A binder for this site had to solve a mixed chemical problem: cover exposed hydrophobic side chains on a set of strands and loops while also satisfying the polar backbone and charged residues around them. The target was a gamma carbonic anhydrase family protein from Candidatus Naiadarchaeales, and the starting design was a helical minibinder of 93 residues.

Target sequence: MKKSKLQFIHPKATVVGSVKLGKYVSIWPGAVLRGDFHKIEVGDYTNVQDNAVLHGSHTKPAIVGNNVSIGHGAIVHGCTIGDYVLVGMGAIILSGAKIANNCFIGAGALVPEDAKLESGVYVGVPARKFRDMKKGDHDYIRKNALDYWEMAQKYMRNK

Starting binder sequence: HSATRAEIESIVAELASIRARAERLEGDPMGLRNFARRTSDRVIELAERLVALIPSAPPDAETDELLDIAADNLFFMGAPHFDVREALDRRRS

Predicted structure:
Amino acid sequence: MKKSKLQFIHPKATVVGSVKLGKYVSIWPGAVLRGDFHKIEVGDYTNVQDNAVLHGSHTKPAIVGNNVSIGHGAIVHGCTIGDYVLVGMGAIILSGAKIANNCFIGAGALVPEDAKLESGVYVGVPARKFRDMKKGDHDYIRKNALDYWEMAQKYMRNK
Amino acid sequence: HSATRAEIESIVAELASIRARAERLEGDPMGLRNFARRTSDRVIELAERLVALIPSAPPDAETDELLDIAADNLFFMGAPHFDVREALDRRRS
């Protein structure tokens, strides 16, 4: 009887050093999780999409909560991200930033060092609050996280 | 209004074009980051224009389908897609 895998790590992804992955995590082609300077933690149902980078700083880990989507090409560096967060494609989150639960970080946004973002939708360079989160935003973030795990299961069953 | 429909169609086509370009850049992380940064303001502007147009949009299934497509494209690009969805729901009720 074949045991179900609890994570999906694509063969072209790089996961090195001190990296803790939760259940139902998916890591996609070209993604780099590098836990050398400091540890990396990724919570349950979180996806790290194509060519995204998670890296700890000299003094701070990269900690990502549950049900987070880290978009294509995003950079998450030495920061803490809560639960139910979407990090848009190409967004950059710099060292010491703290992103609360229920945030939507727009594509291409730059979250500066040590920024503290409460729940909300943030866009731009530097990232600024565009508006409050709505239930629909949370529902879509939750759905996206589940969809990525479903896609990972299909990939693992098929080539 | 046929003019309102035409403007919605133009916006949806532009959002689809921007998404298609982003998808072609998925293997080029520097290019994708540069493209996302350069188009972010435009995508937000298009979303805001759609929200403004929805109350006067023709109440038909074709227009609703276009708006659903726009919301999906906005979500892909990390833009305020639910503002479009919410506005559509309000005019339907």

All structures and effects on binding described here were computed, not measured. Each mutant was made from the best design so far and compared with it.

The A79I variant was predicted to be about as able to bind as the starting design. In a binder loop, Ala79 had only grazed target Phe104, whereas isoleucine rested against target Ala107. The binder's neighboring Pro80 traded target Phe130 for Phe104 and Val121, while a salt bridge from binder Glu86 to target Lys134 disappeared. Gains and losses may have cancelled, and the mutation was not kept.

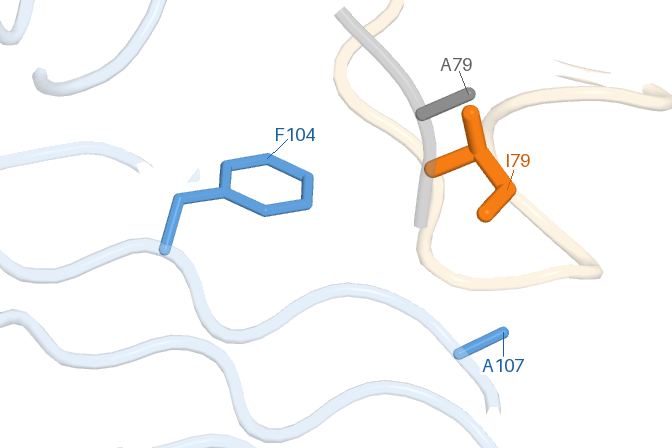
A79I beside target Phe104 and Ala107, with the old side chain in gray, the new one in orange and target residues in blue. Dashes in these pictures mark polar contacts in a single prediction; the text follows the consensus of the predictions, so the two can differ.

R37K probably impaired binding, according to the prediction. Arg37, in the binder's second helix, had made only glancing contact with target Gly108, yet with lysine the binder could not be placed reliably. The charge was unchanged, and so slight a contact did not explain the loss. Arginine stayed.

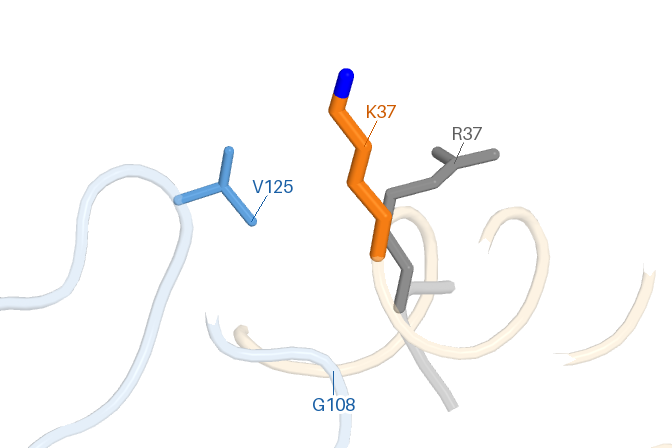
R37K with target Gly108 and Val125.

With P29D, the binder was expected to bind less readily. Pro29, at the start of its second helix, had lain against target Asn51, and the mutant had no dependable docked arrangement. Aspartate replaced a rigid, nonpolar ring with a charge, which may have disturbed either that contact or the local backbone. Proline was retained.

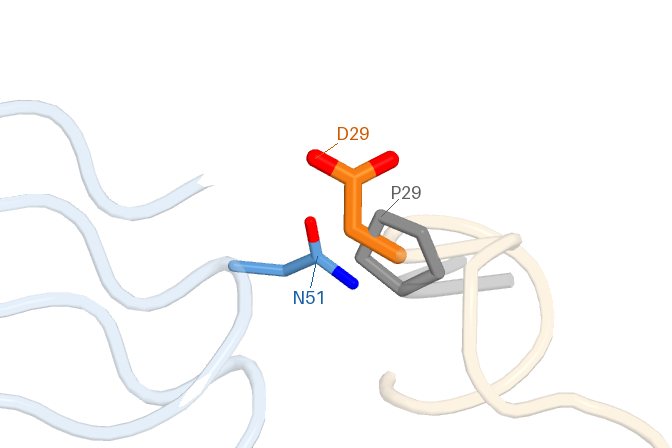
P29D next to target Asn51.

Once I44R was introduced, the design became a weaker binder in the prediction and was set aside. Ile44, in the binder's second helix, had covered target Val123 and Phe130, but the mutant's position on the target was uncertain. Those two strand residues formed a hydrophobic patch, presumably a poor place for a charged group that prefers water.

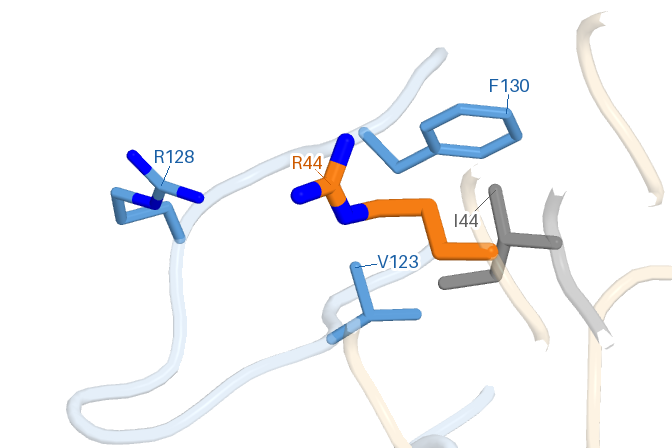
I44R among target Val123, Arg128 and Phe130.

The computed verdict on R85I was a probable loss in affinity. Arg85, in the binder's fourth helix, had formed a hydrogen bond with target Tyr140, and no trustworthy complex emerged for the mutant. Isoleucine is shorter and has no polar tip, so either reach or polarity could have been missed. The starting design remained in place.

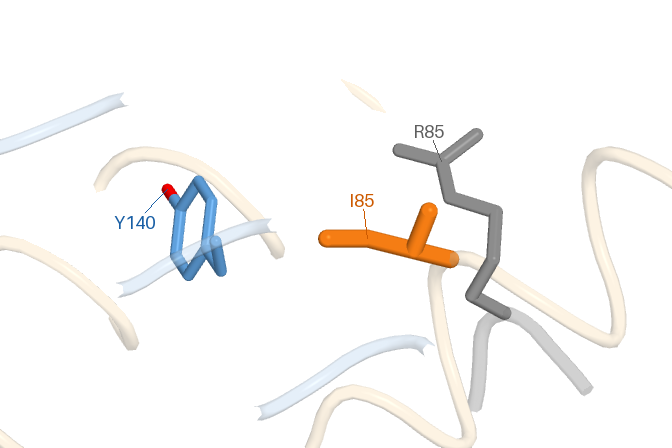
R85I beside target Tyr140.

The E26A/L67I/F82G variant was predicted to be better able to bind, and it became the best design so far. In the binder's first helix, Ala26 preserved a backbone hydrogen bond to target Asn51 but gave up glutamate's contact with target His72. Binder position 67, in the third helix, had no consistent target contact before or after. In the fourth helix, Phe82 had leaned on target Lys134, Gly136 and Tyr140, whereas glycine made a backbone hydrogen bond to target Asp137. Removing the ring may have let the main chain approach, although no single mutation could be credited.

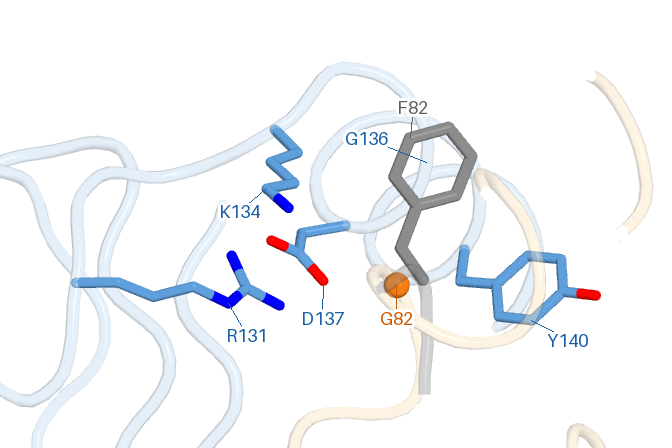
F82G with target Arg131, Lys134, Gly136, Asp137 and Tyr140.

F76W/P80V/G82R was predicted to impair binding severely and was discarded. Phe76, in the binder's third helix, had touched target His72, the loop residue Pro80 had met target Phe130, and Gly82 had bonded to target Asp137. The mutant could not be docked with any certainty. Added bulk at two positions and a less constrained loop were all plausible causes.

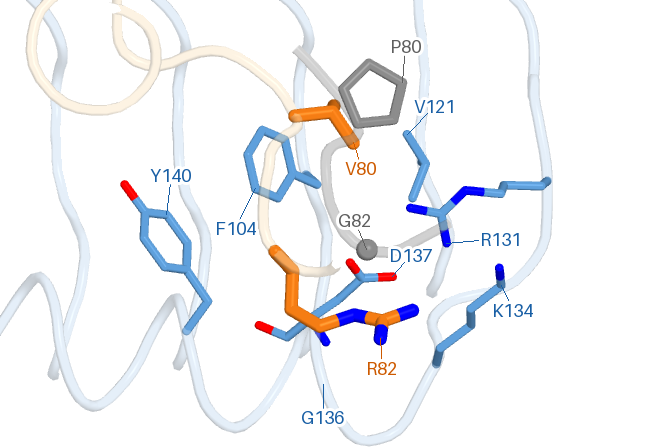
G82R and P80V near target Phe104, Val121, Asp137 and Tyr140.

Carrying I44Q, the binder was expected to engage the target less readily. The packing of its Ile44 against target Val123 and Phe130 again gave way to an uncertain placement. Glutamine is polar but neutral, so together with the arginine result this suggested that the patch preferred a hydrophobic partner and that charge was not the whole problem. Isoleucine stayed.

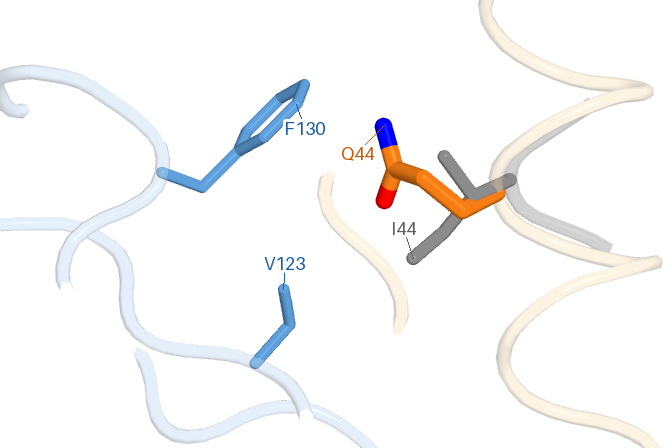
I44Q facing target Val123 and Phe130.

Once L32V/R37A/P80R was introduced, the modelled binding became far weaker. From the binder's second helix, Leu32 had contacted target His72 and Arg37 had by now settled against target Val125, while Pro80 in the loop met target Phe130. No convincing bound arrangement remained. Shortening two side chains and putting a charge near a hydrophobic surface could each have contributed, and none of the mutations was carried forward.

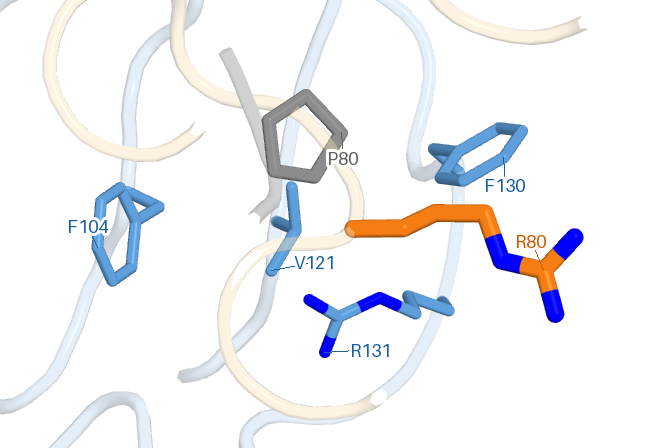
P80R with target Phe104, Val121, Phe130 and Arg131.

For R85K, the prediction suggested no real difference in affinity. Binder Arg85 had hydrogen-bonded to target Tyr140, and lysine lay against the same residue instead. Since isoleucine had fared worse, a long, positively charged side chain seemed to matter more than that particular bond. The best design so far kept its arginine.

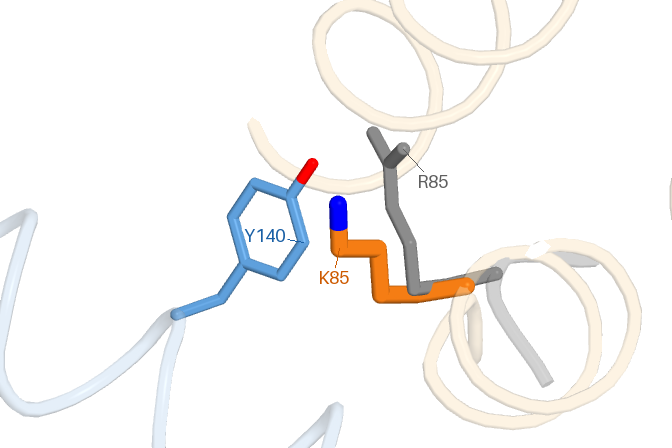
R85K beside target Tyr140.

The A22I variant was predicted to be far less able to bind and was dropped. Ala22, in the binder's first helix, had sat against target Met89, and with isoleucine the complex was no longer well defined. Both side chains are nonpolar, so size or shape was the likelier issue. A space that fits a methyl group may not admit a larger, branched one.

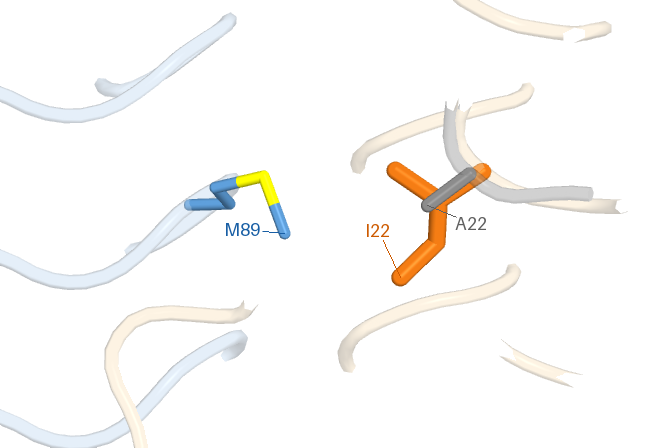
A22I next to target Met89.

F75G was predicted to improve binding greatly, and this mutant became the best design so far. Phe75, in the binder's third helix, had touched target Leu86, Phe104, Tyr140, Ile141 and Asn144, whereas glycine made a backbone hydrogen bond to Tyr140. Elsewhere, binder Ser40 gained a hydrogen bond to the backbone of target Ala107, and binder Met77 bonded to target Met89, main chain to main chain. Binder Pro80 moved from target Phe130 to Phe104, while binder Ala36 and Asp83 lost their packing against target Ala107 and Arg131, respectively. The ring had apparently propped the surfaces apart, a reminder that a residue with many neighbors is not necessarily helping.

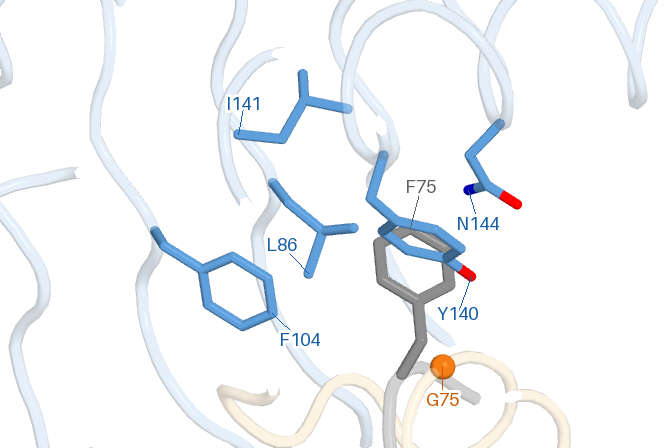
F75G among target Leu86, Phe104, Tyr140, Ile141 and Asn144.

With F76Y/H81M/G82A, the binder was expected to bind less readily. Its Tyr76 kept contact with target Met89 but lost His72, and Met81 in the loop lay against target Tyr140 as histidine had. Binder Ala82 touched target Gly136 and Asp137 without glycine's backbone hydrogen bond. The bonds newly made by binder Ser40 and Met77 also vanished, although binder Asp83 gained a salt bridge to target Arg131. The close backbone fit may have been loosened, but the cause could not be assigned to one mutation, and all three were left behind.

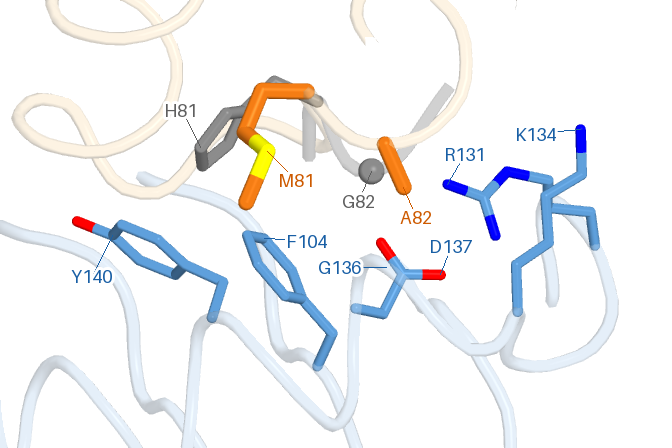
G82A and H81M near target Phe104, Gly136, Asp137 and Tyr140.

Once A26V/E86D was introduced, the design became a tighter binder in the prediction and took over as the best design so far. In the binder's first helix, Val26 retained the backbone hydrogen bond to target Asn51 and added packing against Asp50 and His72. In its fourth helix, Glu86 had bonded to the backbones of target Lys135 and Gly136, and the shorter aspartate kept the Gly136 bond while resting against Lys135. Binder Glu48 also gained contact with target Phe130, binder Pro80 reached target Gly106, and binder Asp83 formed a salt bridge with target Arg131. Either mutation, or both, may have improved the fit.

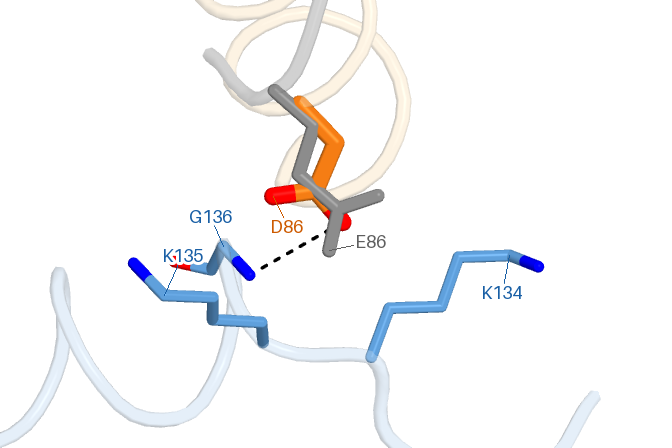
E86D with target Lys134, Lys135 and Gly136.

The computed verdict on I44L/A79I was probably no real change in affinity, and neither mutation was kept. Binder Leu44 covered target Val123 and Phe130 as isoleucine had, consistent with a need for hydrophobic character there. Binder Ile79 again exchanged a faint contact with target Phe104 for packing against Ala107. That gain may have been offset, because binder Ser40 lost its bond to target Ala107 and binder Phe76 lost contact with target Met89.

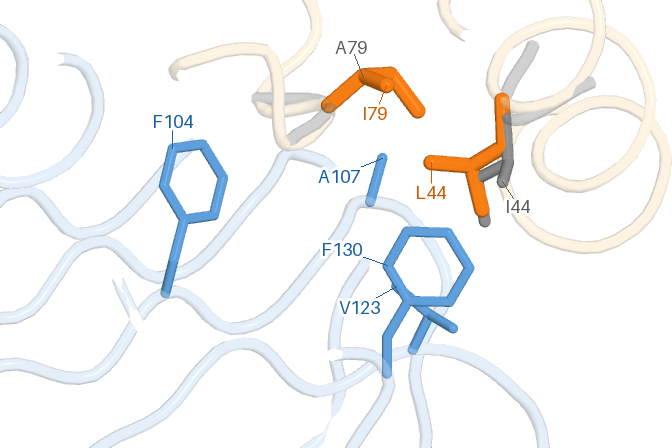
I44L and A79I with target Phe104, Ala107, Val123 and Phe130.

The V26W/L32N variant was predicted to be far less able to bind and was rejected. Binder Trp26 kept the contacts with target Asn51 and His72 but not Asp50, and binder Asn32 held on to target Met89 but lost His72. Binder Phe76 also left His72, binder Met77 lost its main-chain bond to Met89, and binder Pro80 parted from target Gly106. A bulky ring, a polar amide in place of leucine, or both could have unsettled this region.

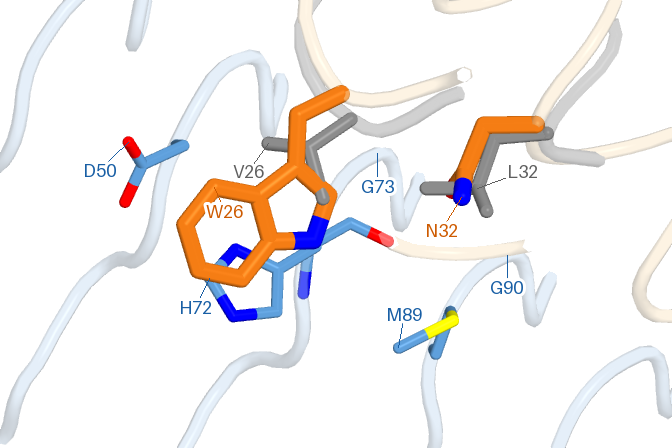
V26W and L32N among target Asp50, His72, Gly73, Met89 and Gly90.

D28Q probably made no difference to the modelled binding. Neither aspartate nor glutamine at this binder loop position made a lasting contact with the target, so removing the charge presumably mattered little to the interface. Aspartate was retained.

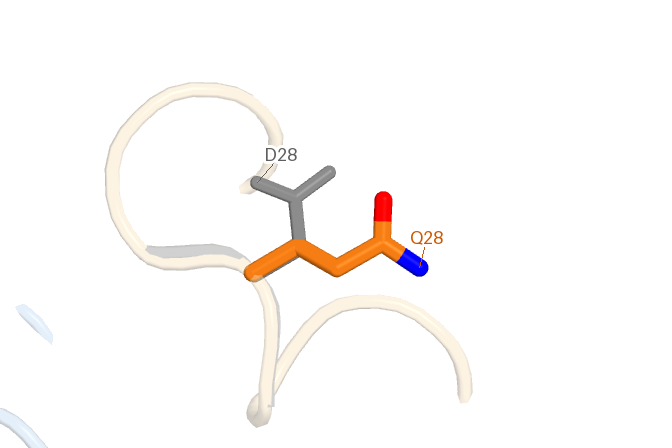
D28Q, with no target residue close enough to be drawn.

The best design overall was the one produced by A26V/E86D, which differed from the start by E26V/L67I/F75G/F82G/E86D. It was predicted to bind far better than the starting design, and its interface was modelled with confidence.

Final binder sequence: HSATRAEIESIVAELASIRARAERLVGDPMGLRNFARRTSDRVIELAERLVALIPSAPPDAETDELIDIAADNLGFMGAPHGDVRDALDRRRS

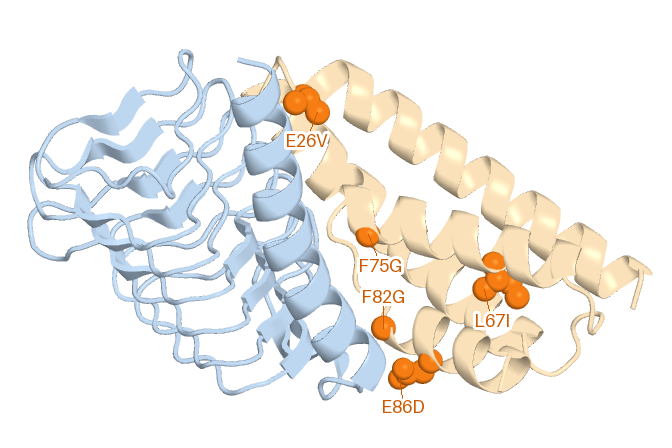
The whole final complex, with the target in pale blue, the binder in pale orange and the side chains that differ from the start as orange spheres.

Taken together, the predictions favored a binder that laid modest nonpolar side chains on the target and brought its backbone close enough to form hydrogen bonds. Against the target loops bearing Asp50, Asn51, His72 and Met89, that meant a small Ala22 and a rigid Pro29 on the binder, accompanied by Val26, Leu32, Phe76 and Met77. On the strands, target Val123 and Phe130 suited isoleucine or leucine at binder position 44, while binder Pro80 covered target Phe104 and Val121. Arginine was preferred to lysine at binder position 37, but either served at position 85, beside target Tyr140. Binder Arg33, Ser40, Gly78 and Asp86 supplied hydrogen bonds to the target backbone and Asp83 a salt bridge, although their separate contributions were not tested.

The clearest predicted gain came from glycine in place of phenylalanine at binder position 75. Glycine at position 82 fitted the same pattern, but was only tested alongside other mutations. The predictions argued against bulk at binder positions 22 and 75, polar or charged side chains at 44, aspartate at 29 and isoleucine at 85, and they gave no reward for extra side-chain packing that cost hydrogen bonds to the target's backbone.